# Fitting a minibinder to Ferrimonas SufE

The target, Fe-S metabolism associated SufE from Ferrimonas: MIPSEAAFRENPVGPTLTREQLDAELKAQGHWQGRYRLLMKLGSRMPALAPQWHKADAEVAGCESATWLYHQELEGRHYFLADSEARIVRGLLVLVLAACNGRSSAELAQVGLDEWFRELGLADHLSPSRASGLNAVVRQILALADQI

The starting design, a 71-residue minibinder: RRRRRRRRRLVRLMIRLIRNQDFSDDAFDEFYDAWQEAINDIGDDGDDDDDDRRFYNALFRLFLDYYLDYQ

A model of the two together, with the target as the first chain:
């Protein structure tokens, strides 16, 4: 069982809270510390997954904090729902989902998350475990999108 | 003097937040606002200003690391 099609379509991250808007908000901060402050607050702008969806088979392997990822392809475009127990990971997930939601497989292959996070200066200040967990989520997104 | 007093205020805030285990959004914002105010009060000239910037950036890193470990 996965969340309903409506849950995926109604997720504001992507169609309403866009990558372009988040990029602008983060870059408006004058230093990396301000970007981290905003990142810590971003998770509240993403809907939480109800506890029934905290399923073991949806957990992302390699994440230090419990992190869940669901996927559905609708009309040739990929949609994701995610949650995590860690506040910082929720904020990172907002960025990831804003970049990935509503995209075709070809678009997902060119999303450039590594470059974006480096441009924002976030990569230099993530712990190794947080960076590894984030990479695991991104790899799983790309794998799910390649299932045809 | 003023530099030493400014540094002590931020350190005391950090210790209070940690001692009280207050890692809410409001606590992070309180620390950030105090940190930003301290950074804004630093001049742009001289070796003492560079030392202050290094001190405050190191303190932010320390608080952030502690805050993330609480998660």
């Amino acid at each position: 069982m996965i969340p309903s099609e409506a849950a995926f379509r109604e997720n504001p991250v992507g169609p309403t809270l866009t990558r372009e808007q988040l990029d602008a908000e983060l870059k408006a901060q004058g230093h990396w510390q301000g970007r981290y402050r905003l990142l810590m607050k971003l998770g509240s702008r993403m809907p939480a997954l109800a506890p029934q969806w905290h399923k073991a088979d949806a957990e992302v392997a390699g994440c230090e904090s419990a992190t869940w990822l669901y996927h559905q392809e609708l009309e040739g475009r990929h949609y994701f729902l995610a949650d995590s127990e860690a506040r910082i990971v929720r904020g990172l997930l907002v960025l990831v989902l804003a970049a990935c939601n509503g995209r075709s497989s070809a678009e997902l292959a060119q999303v450039g998350l590594d470059e974006w996070f480096r441009e924002l200066g976030l990569a230099d200040h993530l712990s190794p475990s947080r960076a590894s967990g984030l990479n695991a989520v991104v790899r799983q997104i790309l794998a799910l999108a390649d299932q045809i | 003097r003023r530099r030493r007093r400014r540094r002590r205020r931020l350190v005391r805030l950090m210790i209070r937040l940690i001692r009280n285990q207050d890692f809410s959004d409001d606590a992070f914002d309180e620390f950030y606002d105090a940190w930003q105010e301290a950074i804004n009060d630093i001049g742009d000239d001289g070796d003492d200003d560079d030392d202050d910037r290094r001190f405050y950036n190191a303190l932010f890193r320390l608080f952030l690391d502690y805050y993330l470990d609480y998660q």

The site includes a target helix bearing Trp32, Gln33, Gly34, Tyr36, Arg37, Met40 and Lys41, with His31 just before it. Nearby lie Arg87, Ile88, His125 and Arg130. The binder faces this mixed greasy and basic surface with helices 2 and 3.

Every structure here, and every gain, loss or tie, is computed rather than measured. Each trial mutates the incumbent, the best design so far, and is compared with it.

## Around Met40, Arg87 and His125

What does D25L do in the binder's helix 2?

Result: It is predicted to strengthen binding and becomes the incumbent. Asp25 forms a salt bridge with the target's Arg87. Leucine gives that up but still rests against Arg87 and also reaches Met40. In this setting, the added nonpolar contact may outweigh the lost charge pair.

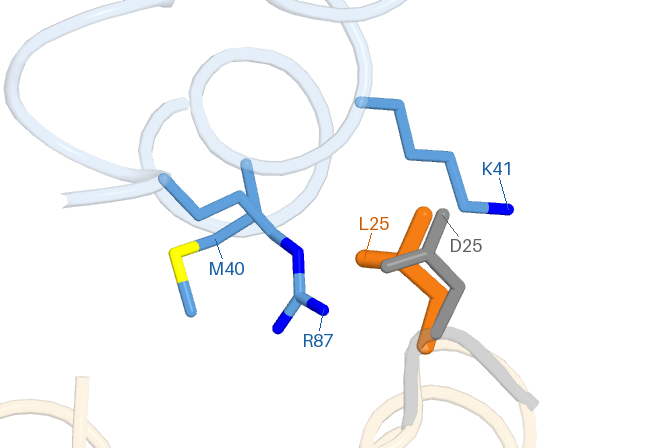
D25L near the target's Met40, Lys41 and Arg87, with the old side chain gray, the new one orange and target residues blue. Throughout, dashed lines are the polar contacts of just the one model drawn; some don't hold up in repeat predictions, and the text doesn't count them.

How does helix 3 take R61K+L68I?

Result: The pair is predicted to strengthen binding and is carried forward. Arg61 lies against the target's Trp32 and His125 and hydrogen-bonds to the latter, whereas Lys61 bonds only to the His125 backbone. Ile68 keeps leucine's contacts with Met40, Ile88 and Arg130 and adds packing against Arg130. Its branched shape may fit better, but neither mutation is tested alone.

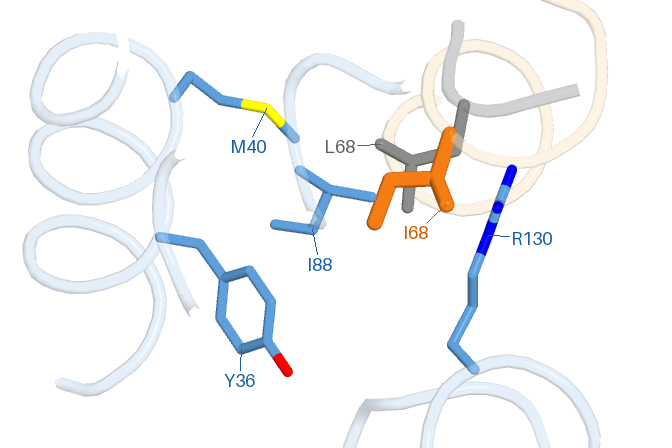
L68I beside the target's Tyr36, Met40, Ile88 and Arg130.

What happens with Y32D+F60I+I68E?

Result: Binding is predicted to weaken greatly, and no reliable pose emerges. In the incumbent, Tyr32 covers the target's His31, Gln33, Gly34 and Arg37, Phe60 meets Trp32 and Gln33, and Ile68 sits by Met40 and Ile88. Removing both rings and putting charges at packed positions plausibly undoes the fit.

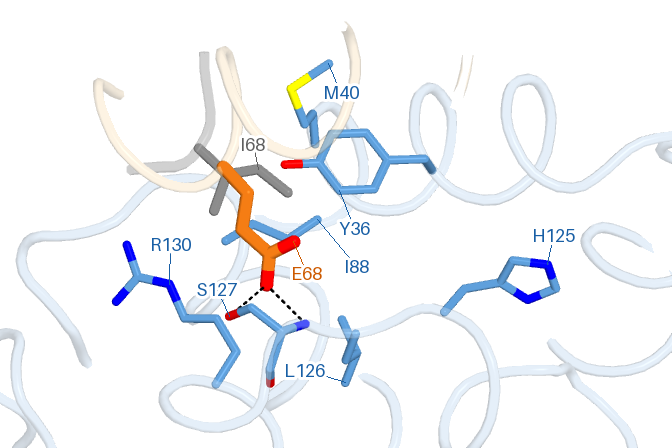
I68E among the target's Tyr36, Met40, Ile88, His125 and Arg130.

What if an acid returns to position 25, through L25E?

Result: This is predicted to weaken binding, so Leu25 stays. Glutamate pairs with the target's Lys41 and abandons leucine's contacts with Met40 and Arg87. The binder's Phe28 and Ile68 also lose Met40. Here, the salt bridge apparently cannot repay the lost packing.

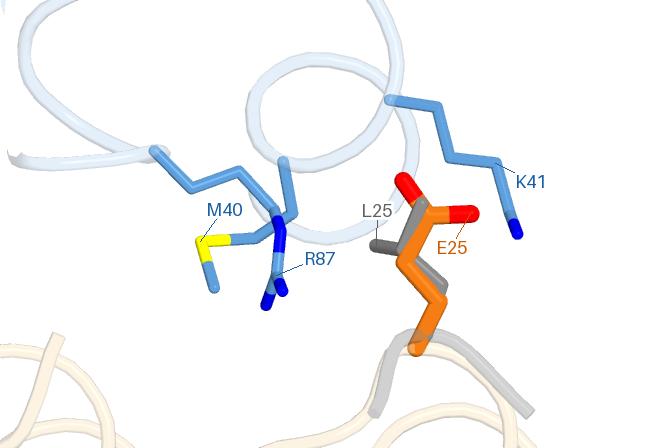
L25E with the target's Met40, Lys41 and Arg87.

## The aromatic face of helices 2 and 3

How does F23M+F28A+D29W fare?

Result: Predicted binding weakens sharply, and the binder cannot be placed with confidence. Beforehand, loop residue Phe23 bonds through its backbone to the target's Arg87, Phe28 leans on Arg37 and Met40, and Asp29 pairs with Arg37 and Lys41. Alanine cannot fill a ring's space and tryptophan offers no negative charge, so either could contribute.

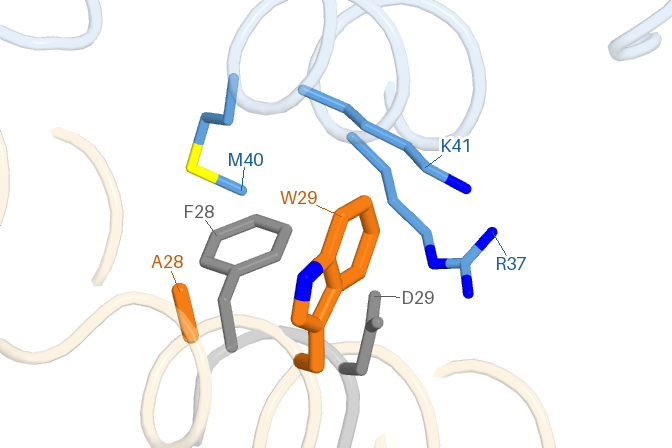
D29W and F28A opposite the target's Arg37, Met40 and Lys41.

What about L25A+F60Q+D69N?

Result: This set is predicted to weaken binding severely and yields no dependable pose. Alanine shortens the side chain facing the target's Met40 and Arg87, while glutamine replaces the ring facing Trp32 and Gln33. Asp69 has no consistent contact in this incumbent, making lost packing at 25 and 60 the likelier cause.

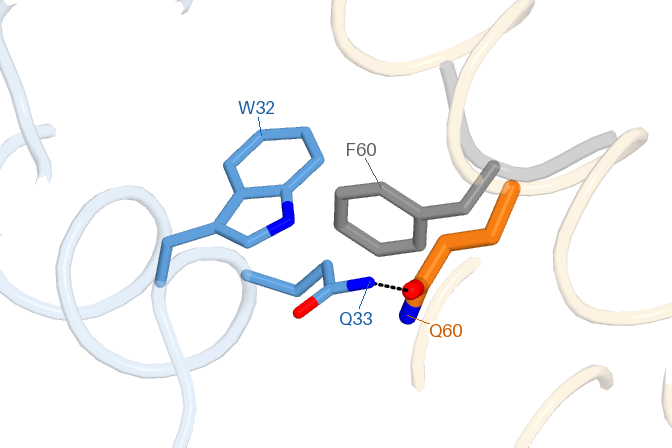
F60Q next to the target's Trp32 and Gln33.

Where does F28D+F60M+K61N lead?

Result: It leads to much weaker predicted binding and an unresolved pose. An acid might seem suited to the target's Arg37, but Phe28 also covers Met40, a poor partner for a charge. Phe60's ring goes too, and Asn61 may be too short to reach His125. Their separate costs are unknown.

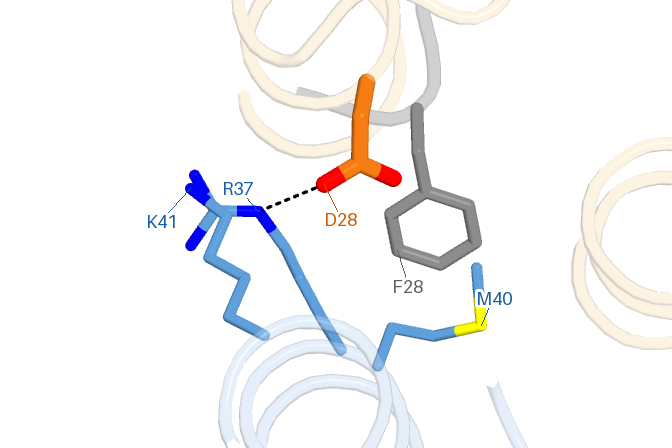
F28D facing the target's Arg37, Met40 and Lys41.

What follows from Y32W+F60M+L64N?

Result: The combination is predicted to weaken binding substantially, leaving no credible pose. Tryptophan stays aromatic but may be too bulky beside the target's Gly34. Meanwhile, a flexible methionine replaces Phe60, and a polar asparagine replaces Leu64 against the target's Trp32 and Tyr36. Any of these could disturb the fit.

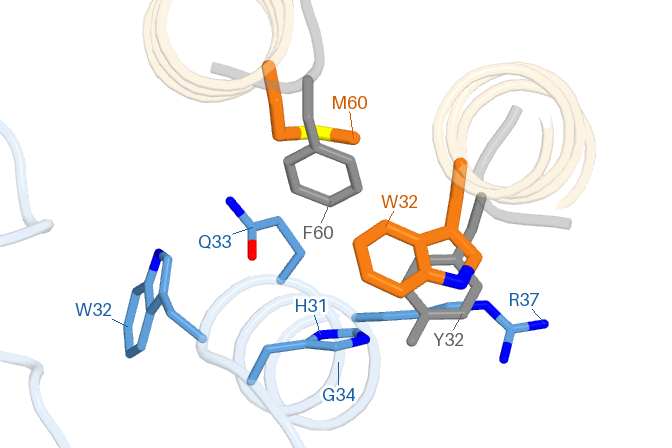
Y32W and F60M along the target's His31, Trp32, Gln33, Gly34 and Arg37.

What is the effect of W35S+Y67W, one mutation in each helix?

Result: A large weakening of binding is predicted. Trp35 lies against the target's His31 and Gln33, whereas serine makes no lasting contact. Trp67 retains Met40 but lacks tyrosine's hydrogen bond to Arg87. The binder's Gln36 and Lys61 also lose their bonds to His31 and His125, though Lys61 now packs against His125. Losses on both helices probably add up.

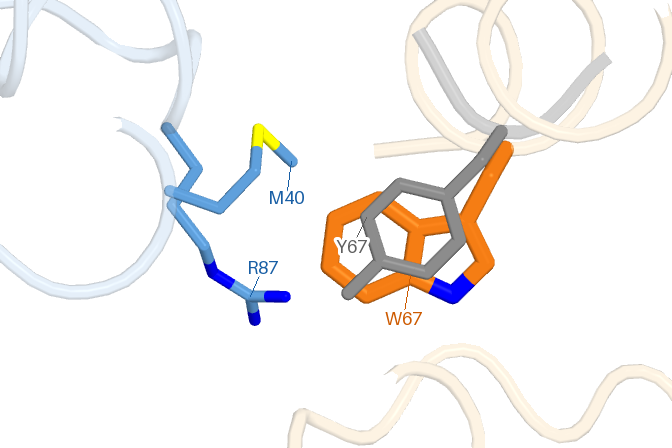
Y67W near the target's Met40 and Arg87.

## Helix 2 and the loop before it

What does the extra methylene of D29E do?

Result: Predicted binding is essentially unchanged, and Asp29 stays. Glutamate preserves the salt bridges to the target's Arg37 and Lys41 and adds packing against Arg37. Charge seems to matter more here than length.

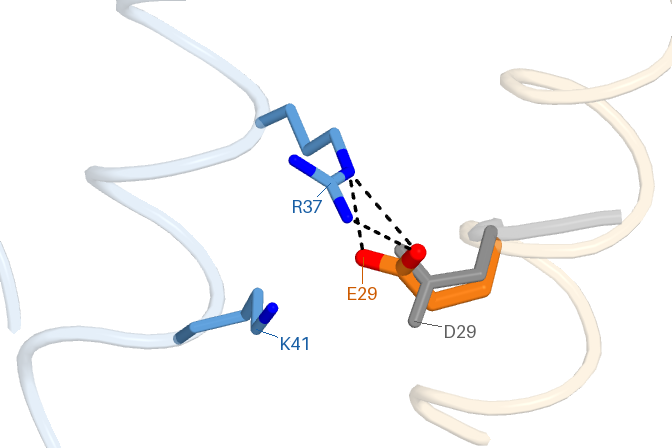
D29E with the target's Arg37 and Lys41.

And F23W+L25M?

Result: The predictions give a tie, so the incumbent stands. Trp23 keeps the bond to the target's Arg87, which uses the binder's backbone and needs no particular ring. Met25 holds Met40 and trades Arg87 for Lys41, while the binder's Ile68 loses Met40. These changes may be minor or may cancel.

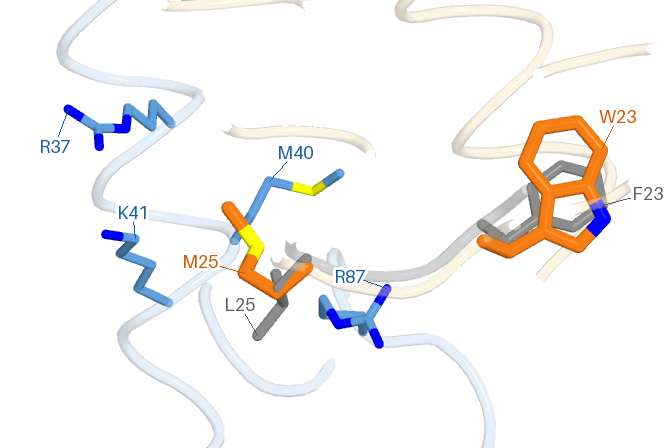
L25M and F23W near the target's Arg37, Met40, Lys41 and Arg87.

How does the interface respond to Y32I+W35M+K61I?

Result: Binding is predicted to become far weaker, with no trustworthy pose. Tyr32 and Trp35 together cover the target's His31 and Gln33, and aliphatic replacements probably cannot reproduce their broad, flat surfaces. Isoleucine also lacks the amine that Lys61 offers the His125 backbone.

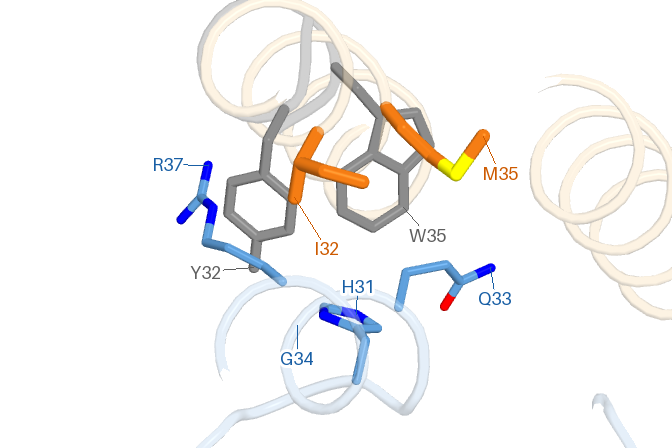
Y32I and W35M by the target's His31, Gln33, Gly34 and Arg37.

## Position 64 and the binder's N-terminal end

What does L64M do in helix 3?

Result: It is predicted to weaken binding and is dropped. Methionine touches the target's Trp32 and Tyr36 just as leucine does, but the binder's Lys61 loses its bond to the His125 backbone. A more flexible side chain may support this corner less well, even with the same partners.

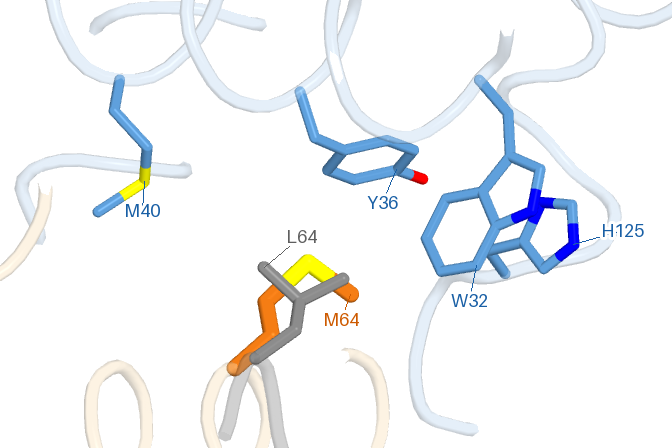
L64M among the target's Trp32, Tyr36, Met40 and His125.

What about R9K in helix 1?

Result: Predicted binding stays about level, and Arg9 remains. Neither side chain has a persistent target contact, and the charge is preserved, which plausibly explains the tie.

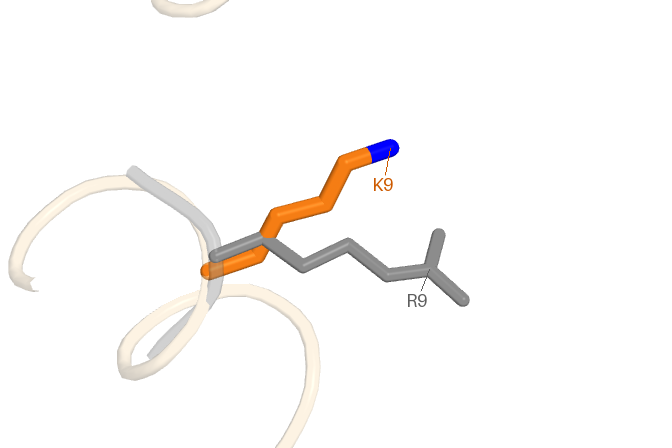
R9K, with no target residue near enough to draw.

What comes of R1S+Q36M+L64F?

Result: Together they are predicted to strengthen binding, giving a new incumbent. Position 1 stays clear of the target. Met36 only grazes His31, giving up glutamine's hydrogen bond. Phe64 keeps the target's Trp32 and Tyr36 and extends to His125. A rigid ring among these aromatic neighbors is an attractive explanation, though no trial isolates it.

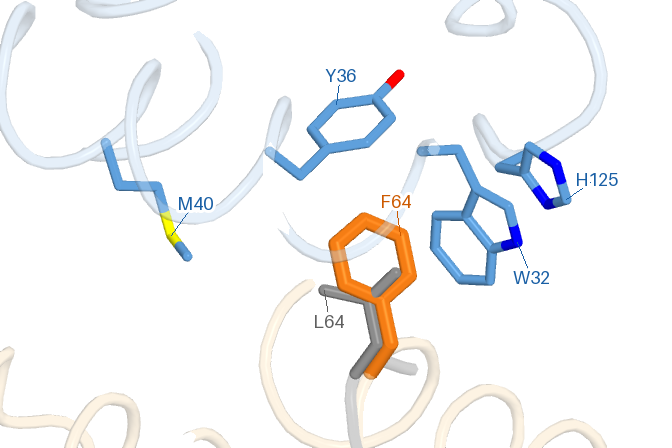
L64F among the target's Trp32, Tyr36, Met40 and His125.

## Positions 25 and 32

What happens when L25E comes with company, in I18F+L25E+F31L?

Result: This combination is predicted to strengthen binding and takes over as incumbent. Neither binder position 18 nor 31 steadily touches the target, before or after. This time Glu25 keeps leucine's packing on Met40 and Arg87 and adds a salt bridge to Arg87.

Elsewhere, the binder's Phe28 gains Tyr36, Asp69 bonds through its backbone to Arg130, and Lys61 shifts its bond from the His125 backbone to the side chain. Phe23 and Tyr67 lose their bonds to Arg87. L25E alone was unfavorable in an earlier incumbent, so the mutations made with it or since may change how helix 2 sits.

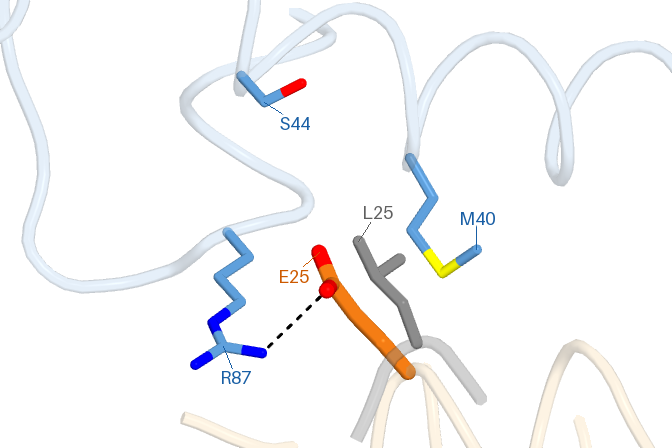
L25E beside the target's Met40, Ser44 and Arg87.

What does Y32Q do on its own?

Result: It is predicted to weaken binding greatly and is set aside. Glutamine only brushes the target's His31, Gln33 and Gly34 and loses Arg37. The pose shifts: the binder's Phe28 picks up Gln33, and Glu25 leaves Met40 and Arg87 to pair with Arg37 and Lys41. This suggests that the tyrosine ring helps position the whole binder.

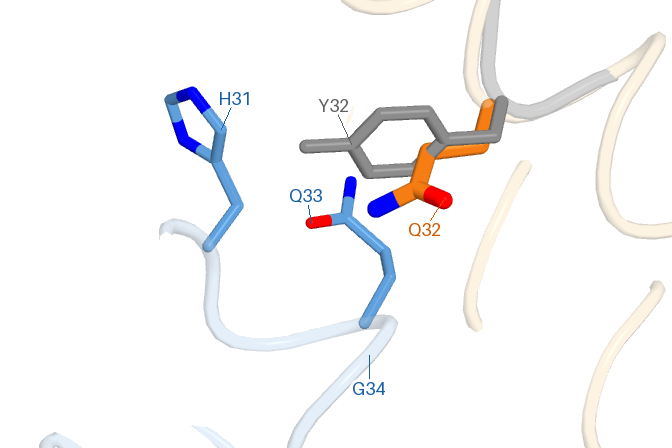
Y32Q near the target's His31, Gln33 and Gly34, with the old binder overlaid on the new pose.

How does position 25 take E25M?

Result: Predicted binding weakens steeply, so Glu25 stays. Methionine touches the target's Met40, Lys41 and Arg87 but cannot form the salt bridge. The binder's Phe28 also loses Tyr36 and Met40, and Ile68 stops packing against Arg130. Methionine was tolerated earlier alongside F23W, so the newer arrangement seems to depend on glutamate in a way the older one did not.

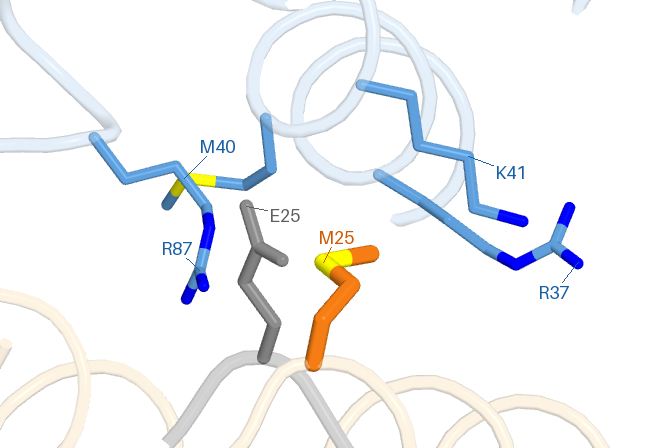
E25M with the target's Arg37, Met40, Lys41 and Arg87.

## What SufE wants from a binder

The best design carries R1S+I18F+D25E+F31L+Q36M+R61K+L64F+L68I. It has a confidently modelled interface and is predicted to bind much more strongly than the start.

Its sequence: SRRRRRRRRLVRLMIRLFRNQDFSEDAFDELYDAWMEAINDIGDDGDDDDDDRRFYNALFKLFFDYYIDYQ

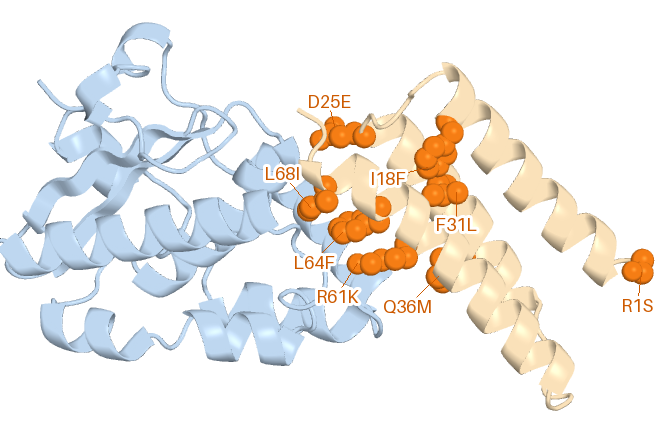
The final complex, with the target pale blue, the binder pale orange and side chains that differ from the start as orange spheres.

The predictions favor a broad aromatic face against the target helix. The clearest case is the binder's Tyr32, lying over His31, Gln33, Gly34 and Arg37. Phe28 against Tyr36, Arg37 and Met40, Trp35 against His31 and Gln33, and Phe60 against Trp32 and Gln33 also appear worth keeping, although they were changed only in combinations.

Along helix 3, the favored design places Phe64 among the target's Trp32, Tyr36 and His125, with Lys61 hydrogen-bonding to His125. Tyr67 covers Met40 and Ile88, Ile68 meets Ile88 and Arg130, and Asp69 bonds to Ser127 and Arg130.

Acids are favored where they complement packing. Aspartate or glutamate at binder position 29 pairs with Arg37 and Lys41. Position 25 depends on context: leucine is preferred early, and glutamate once it can pair with Arg87 while still touching Met40.

The predictions argue against stripping rings from the aromatic face, putting methionine at 64 or at 25 in the final arrangement, and gaining salt bridges at the expense of packing around the target's Met40.